The target was a DUF4142 domain-containing protein from Chitinophaga, and the starting design was a minibinder of 68 residues. All structures and outcomes described here are model predictions, and none has been checked by experiment.

Target sequence: MKKIKFFFWLGLVVSGGFFSACSDDEDEIDNPIVSDRDENFMMQASYGNWGEVSMGKLADSLSADAGVKMFGQHMQEDHSKAQEDLQAVANDWGVNLPDGPDSAHFHLRLNMQTMSPQMFDTAYIKGQIKDHEKTIALFEDAAANSNLQKLKDYANAHLPTIKMHKAMADTMALRLIAR

Starting design: LSERERRQERHRRRRRRRRRGGGRMSDEELDAIEDAMEANLRKEFPGLSDAKIDKMVDMFADELDEVQ

The two are predicted to dock like this:
Amino acid sequence: MKKIKFFFWLGLVVSGGFFSACSDDEDEIDNPIVSDRDENFMMQASYGNWGEVSMGKLADSLSADAGVKMFGQHMQEDHSKAQEDLQAVANDWGVNLPDGPDSAHFHLRLNMQTMSPQMFDTAYIKGQIKDHEKTIALFEDAAANSNLQKLKDYANAHLPTIKMHKAMADTMALRLIAR
Amino acid sequence: LSERERRQERHRRRRRRRRRGGGRMSDEELDAIEDAMEANLRKEFPGLSDAKIDKMVDMFADELDEVQ
């Protein structure tokens, strides 16, 4: 069965980092030191990506609603890509990213596995709205305030997808209420 | 075109695309989903053109209908 999994999301593709290879005494600040802010962004974004992949997989398995399963598949695909891109950035600075969700996510996932399909769908979509609100704020802060151009580029590249996820989740919430 | 007329035109365009036997959801349900999705996209993307909004709404509604 052929499935069209690829949405073309409208986003500005910023492909143009011109790296200046200027060697002077001031360049050391730009390259060798990852700030606490930037490390925290990479850690939080990584936990978020793994949590969305994990919860999206659960939704694909447990939901009785084909639209919610479709949304969960988008979470798996898009946040897996976001994690791959983040890993490439982290490798440039030797930052070790988490390779899975945090413990809070694990506890949430266990609790949600016990829900009826209808309760699961509602809790999942409500949680997605809240999580994507937080993720939008996190990525907007990185895009505006990161010291690392590659992290700004990463945040700007994924913000349109994250905002699209938020819009989908809001729409799905209205659909679930009307059912 | 007014906002109402543009939405109605988008609804009619979707109905022509679906062809007999293509969709599982009612036209009324899909109309409501499209309008809700547009409102949500305008909130998240305040500067997006009407044409881009309509394209994204069409893609979402078509995929949702297909998976039913």

The binder lay against a largely helical, methionine-rich surface of the target. Its second helix ran along target residues K163 to R175, with M37 and L41 against the nonpolar patch around M164 and A167. Binder F45, in the following loop, touched target P160 and K163, and the third helix reached across to target A66, M70 and H74. Among the polar links were salt bridges from binder E29 to target R175 and from binder E44 to target K166. Each mutant was built on, and compared with, the best design so far, called the baseline.

The first mutant, E44D, shortened a glutamate in the binder's second helix. Besides pairing with target K166, E44 rested against K163 and sat near the like charge of D170. Predicted binding was greatly reduced, and the mutant could not be placed on the target with confidence. Aspartate keeps the charge but offers less nonpolar stem to lay against the lysines and is a poorer helix former, either of which may have mattered.

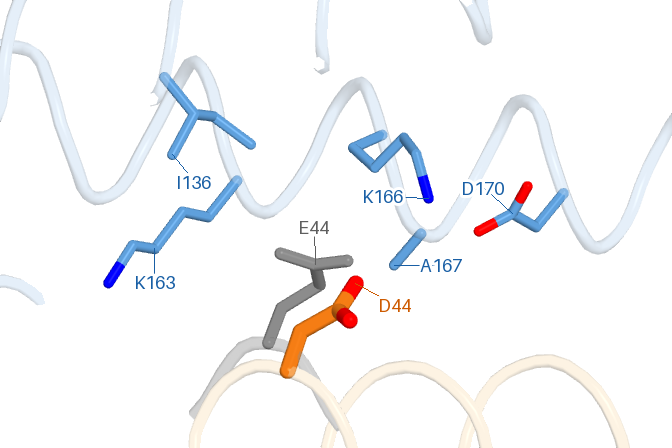
E44D overlaid on the baseline pose near target K163, K166 and D170, with the old side chain gray, the new one orange and target residues blue. Only one of the repeated predictions is pictured each time, with dashes for its possible hydrogen bonds; the text goes by what most predictions agree on, which may be fewer bonds.

Q68A trimmed the binder's last residue, which had donated or accepted a hydrogen bond with target R175. This mutant scored above the starting design and became the baseline. A68 only grazed target A66 and R175, but binder L64 now settled against target M70. That nonpolar contact may have been worth more than an exposed hydrogen bond at a flexible chain end.

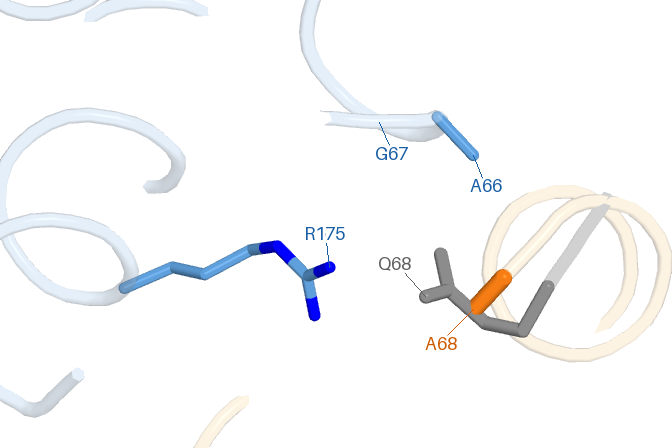
Q68A beside target A66, G67 and R175.

M37Y put an aromatic ring in the second helix, where the methionine lay on target A167, M168 and T171. The mutant scored far below the baseline and had no reliable pose. Tyrosine is bulkier and stiffer than methionine, and the interface as it then stood may have been unable to adjust to it.

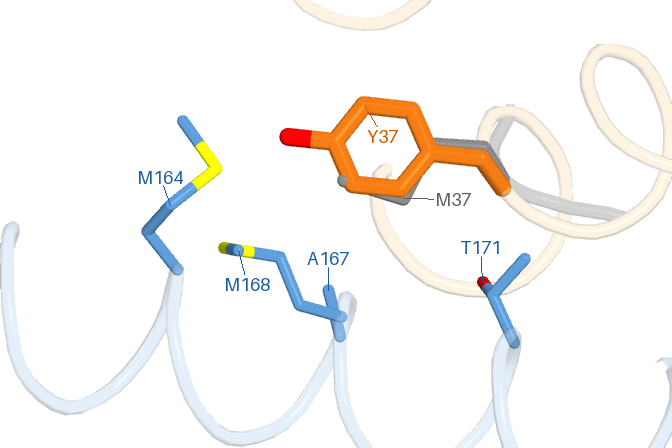
M37Y overlaid on the baseline pose, with target M164, A167, M168 and T171.

L64M+V67E altered the end of the third helix, where L64 touched target M70 and R175, and V67 touched A66 and M70. Predicted binding was sharply reduced, with no dependable placement of the binder. A charge against that nonpolar patch is a plausible cause, although the two changes could not be separated.

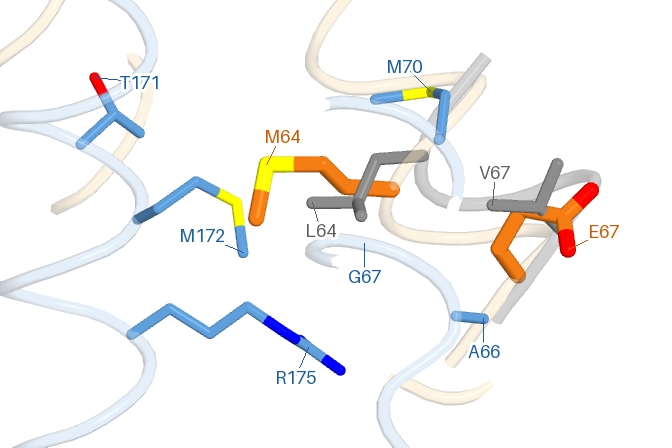
L64M+V67E near target A66, M70 and R175.

V67L added a single carbon to the valine resting on target A66 and M70. It scored far below the baseline. Leucine reached the same target residues, and binder F45 gained a contact with target M164, so the contacts alone did not explain the drop. The site may have little room for a longer side chain.

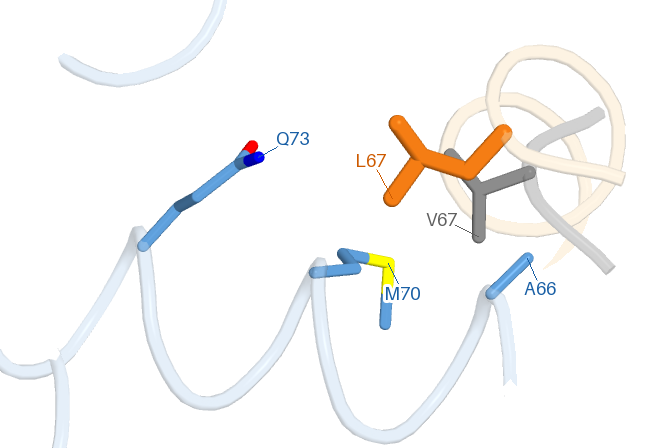
V67L with target A66, M70 and Q73, the baseline binder overlaid on the mutant's pose.

M37Y+F45L combined the tyrosine, in place of the methionine on target A167, M168 and T171, with a change to the loop phenylalanine on P160 and K163. Predicted binding was improved, and both changes joined Q68A in the new baseline. Y37 kept the methionine's partners, while L45 kept those of the phenylalanine and also reached target M164.

Since M37Y alone had scored so poorly, F45L was what made the difference in the presence of tyrosine. Perhaps a smaller loop residue let the binder settle in a way that accommodated the ring. F45L was never tried alone, so the tyrosine's own contribution remained unknown. A change that lowers the score in one setting can still belong in a better combination.

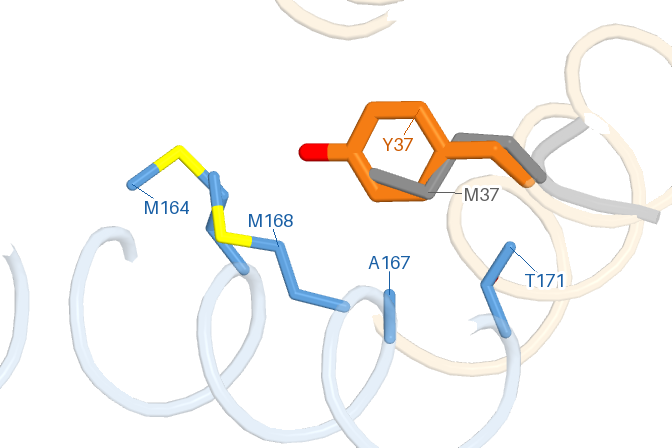
M37Y, from the M37Y+F45L mutant, against target M164, A167, M168 and T171.

L45I swapped the loop leucine, which touched target P160, K163 and M164, for its isomer. Predicted binding was essentially unchanged, and the baseline kept leucine. I45 touched only K163, which suggested that the contacts with P160 and M164 were not individually essential.

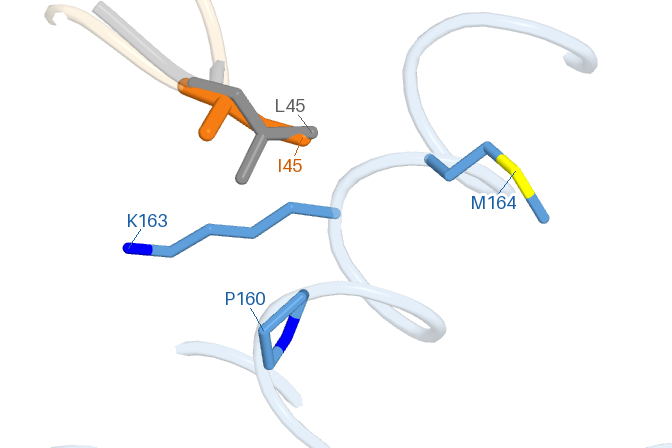
L45I beside target P160, K163 and M164.

N40D+F60Y changed a residue in each interface helix. Binder N40 lay against target A167 and D170 and hydrogen-bonded to T171, while binder F60 sat among M70, M168 and T171. The pair scored far below the baseline, and its position on the target was uncertain. Aspartate would bring a negative charge next to D170, and tyrosine would push a hydroxyl into a methionine-lined site. Either could have been responsible.

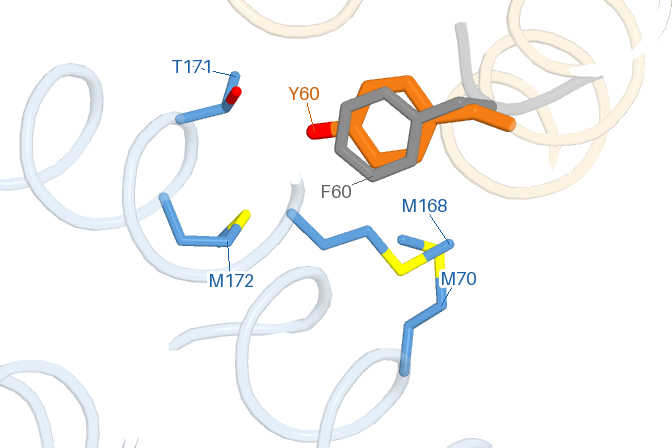
F60Y, from N40D+F60Y, overlaid on the baseline pose among target M70, M168, T171 and M172.

In E63L+V67Y, both changes fell in the third helix. E63 had touched target M70 and hydrogen-bonded to H74, and V67 had covered A66 and M70. Predicted binding was much reduced. L63 kept M70 but lost H74, whereas Y67 spread onto target K69 and Q73 and formed a hydrogen bond with Q73. The added contacts did not rescue the mutant, and the lost bond to H74, the bulk at position 67 or both may have been the cost.

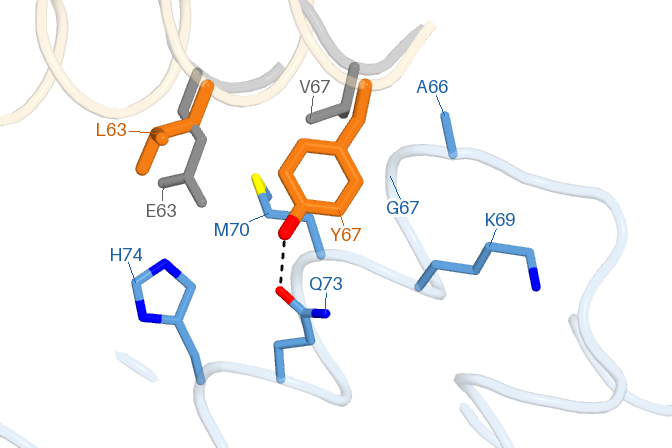
E63L+V67Y with target A66, K69, M70, Q73 and H74.

M25L+E44L replaced a binder loop methionine that only brushed target R175, along with the glutamate that touched K163, K166 and A167 and formed the salt bridge. The mutant scored about level with the baseline and was not carried forward. L25 remained peripheral, and L44 lay on K166 and A167. Elsewhere, binder I33 lost target T171 and binder L45 lost M164. The salt bridge thus appeared dispensable, perhaps because losing it also removed the repulsion from target D170.

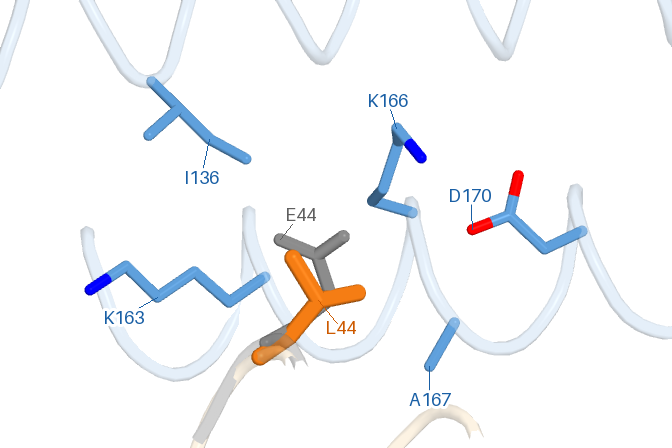
E44L, from M25L+E44L, near target K163, K166, A167 and D170.

E44D+L45K changed that same salt-bridging glutamate together with the neighboring leucine on target P160, K163 and M164. This mutant fell far below the baseline and yielded no trustworthy pose. E44D had already scored poorly in the starting design and might have sufficed here, though a lysine close to target K163 could have added repulsion.

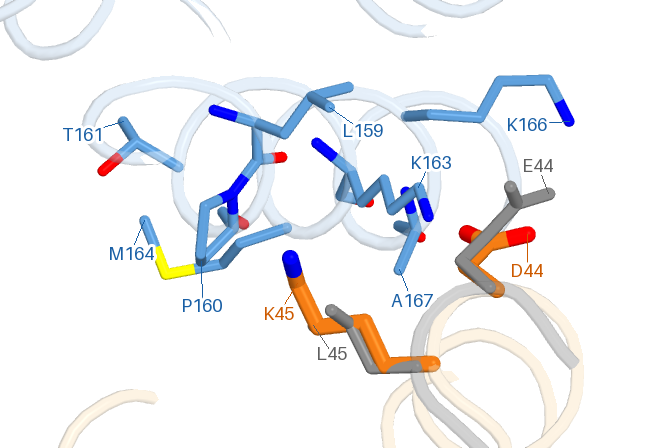
E44D+L45K overlaid on the baseline pose, with target P160, K163, M164 and K166.

E44I+V67A removed the glutamate paired with target K166 and shrank the valine on A66 and M70. Predicted binding was about the same, so the baseline stood. I44 lay along K163 and K166, A67 touched only A66, and binder L45 lost target P160 and M164. Unless the changes offset each other, position 44 again tolerated a nonpolar side chain, and position 67 accepted shrinking more readily than growth.

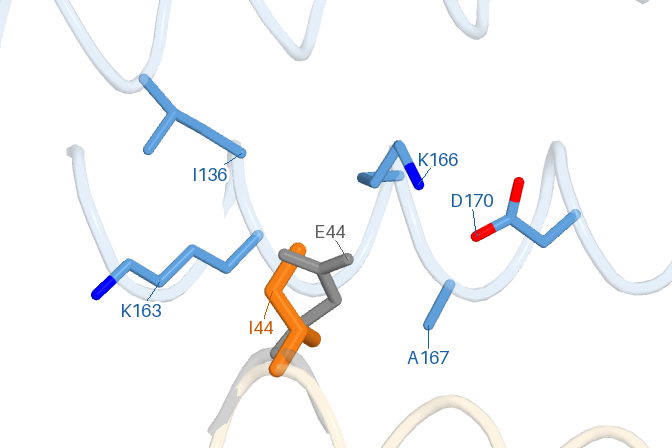
E44I, from E44I+V67A, near target K163, K166, A167 and D170.

L64R+A68G replaced the leucine lying on target M70 and R175 and removed the terminal methyl group that grazed A66. Predicted binding was greatly reduced, and no convincing pose emerged. Arginine would trade a nonpolar contact for a positive charge near R175, which seems the likelier cause, but glycine may also have loosened the end of the helix.

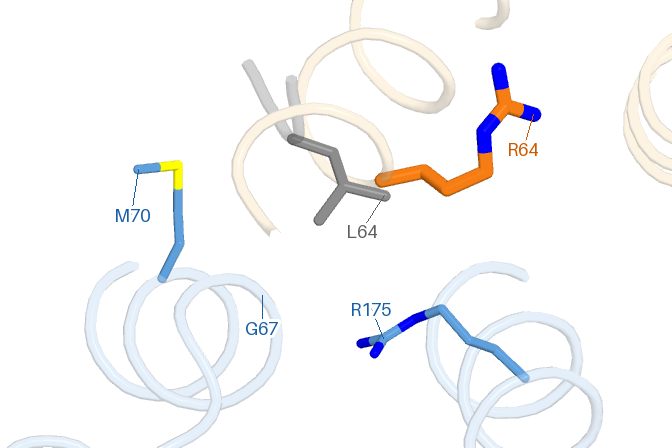
L64R, from L64R+A68G, beside target G67, M70 and R175.

L41I+E63M altered the leucine on target M164 and A167 and the glutamate hydrogen-bonded to H74. It scored below the baseline. I41 kept the leucine's partners, and M63 still touched M70 and H74 but without the hydrogen bond, while binder L45 lost target M164. As with E63L+V67Y, losing the bond to H74 coincided with a lower score, although isoleucine's different branching could have contributed.

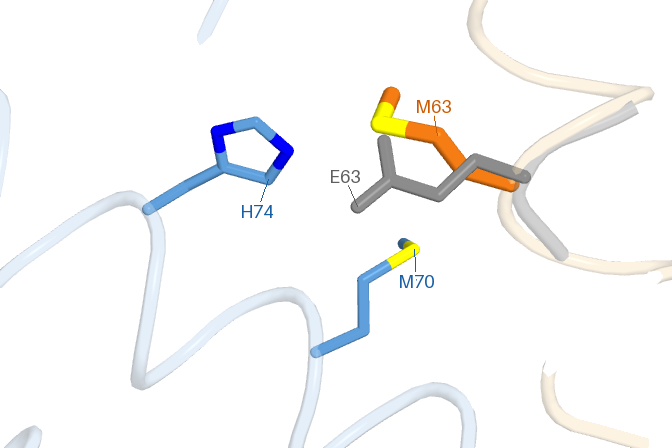
E63M, from L41I+E63M, against target M70 and H74.

N40M put a longer, nonpolar side chain in place of the asparagine that touched target A167 and D170 and hydrogen-bonded to T171. The mutant scored far below the baseline, with no well-defined placement. Methionine could not reproduce that bond and may have crowded the site. Taken with N40D+F60Y, this pointed to a preference for a compact, neutral, polar residue.

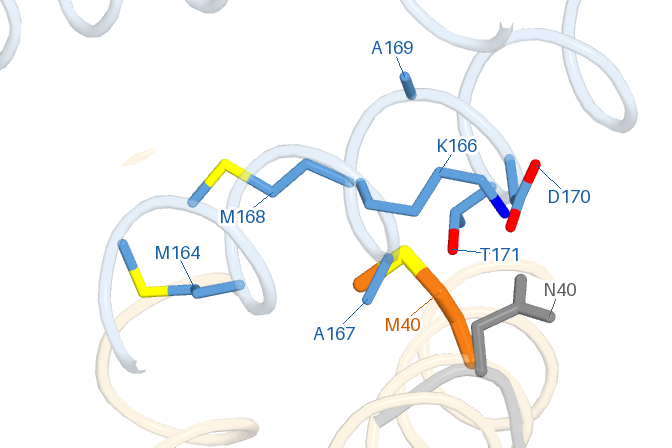
N40M overlaid on the baseline pose near target A167, D170 and T171.

The best design overall was M37Y+F45L+Q68A. Its predicted binding was greatly improved over the starting design, and its interface was modelled with confidence.

Final design: LSERERRQERHRRRRRRRRRGGGRMSDEELDAIEDAYEANLRKELPGLSDAKIDKMVDMFADELDEVA

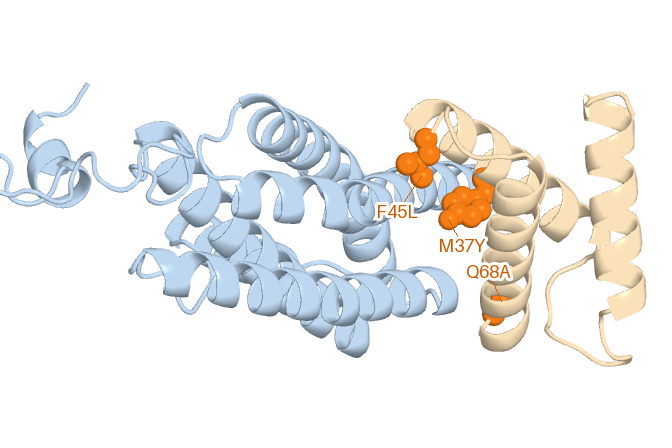
The whole final complex, with the target pale blue, the binder pale orange and the side chains that differ from the start as orange spheres.

For this target, the predictions favored nonpolar cover of M70, M164, A167 and M168, supplied by binder Y37, L41, L45, M56, F60 and L64. Tyrosine at binder position 37 was favored with leucine at 45, but not with phenylalanine there. They also favored keeping N40 bonded to target T171 and, less certainly, E63 bonded to target H74. Binder position 44 accepted glutamate or, in double mutants, leucine or isoleucine. Position 67 suited a small nonpolar residue, and alanine was preferred to glutamine at 68. The changes to avoid were aspartate at 44, methionine at 40 and larger side chains at 67. On the weaker evidence of paired changes, the predictions also disfavored a hydroxyl at 60 and new charges at 40, 45, 64 or 67.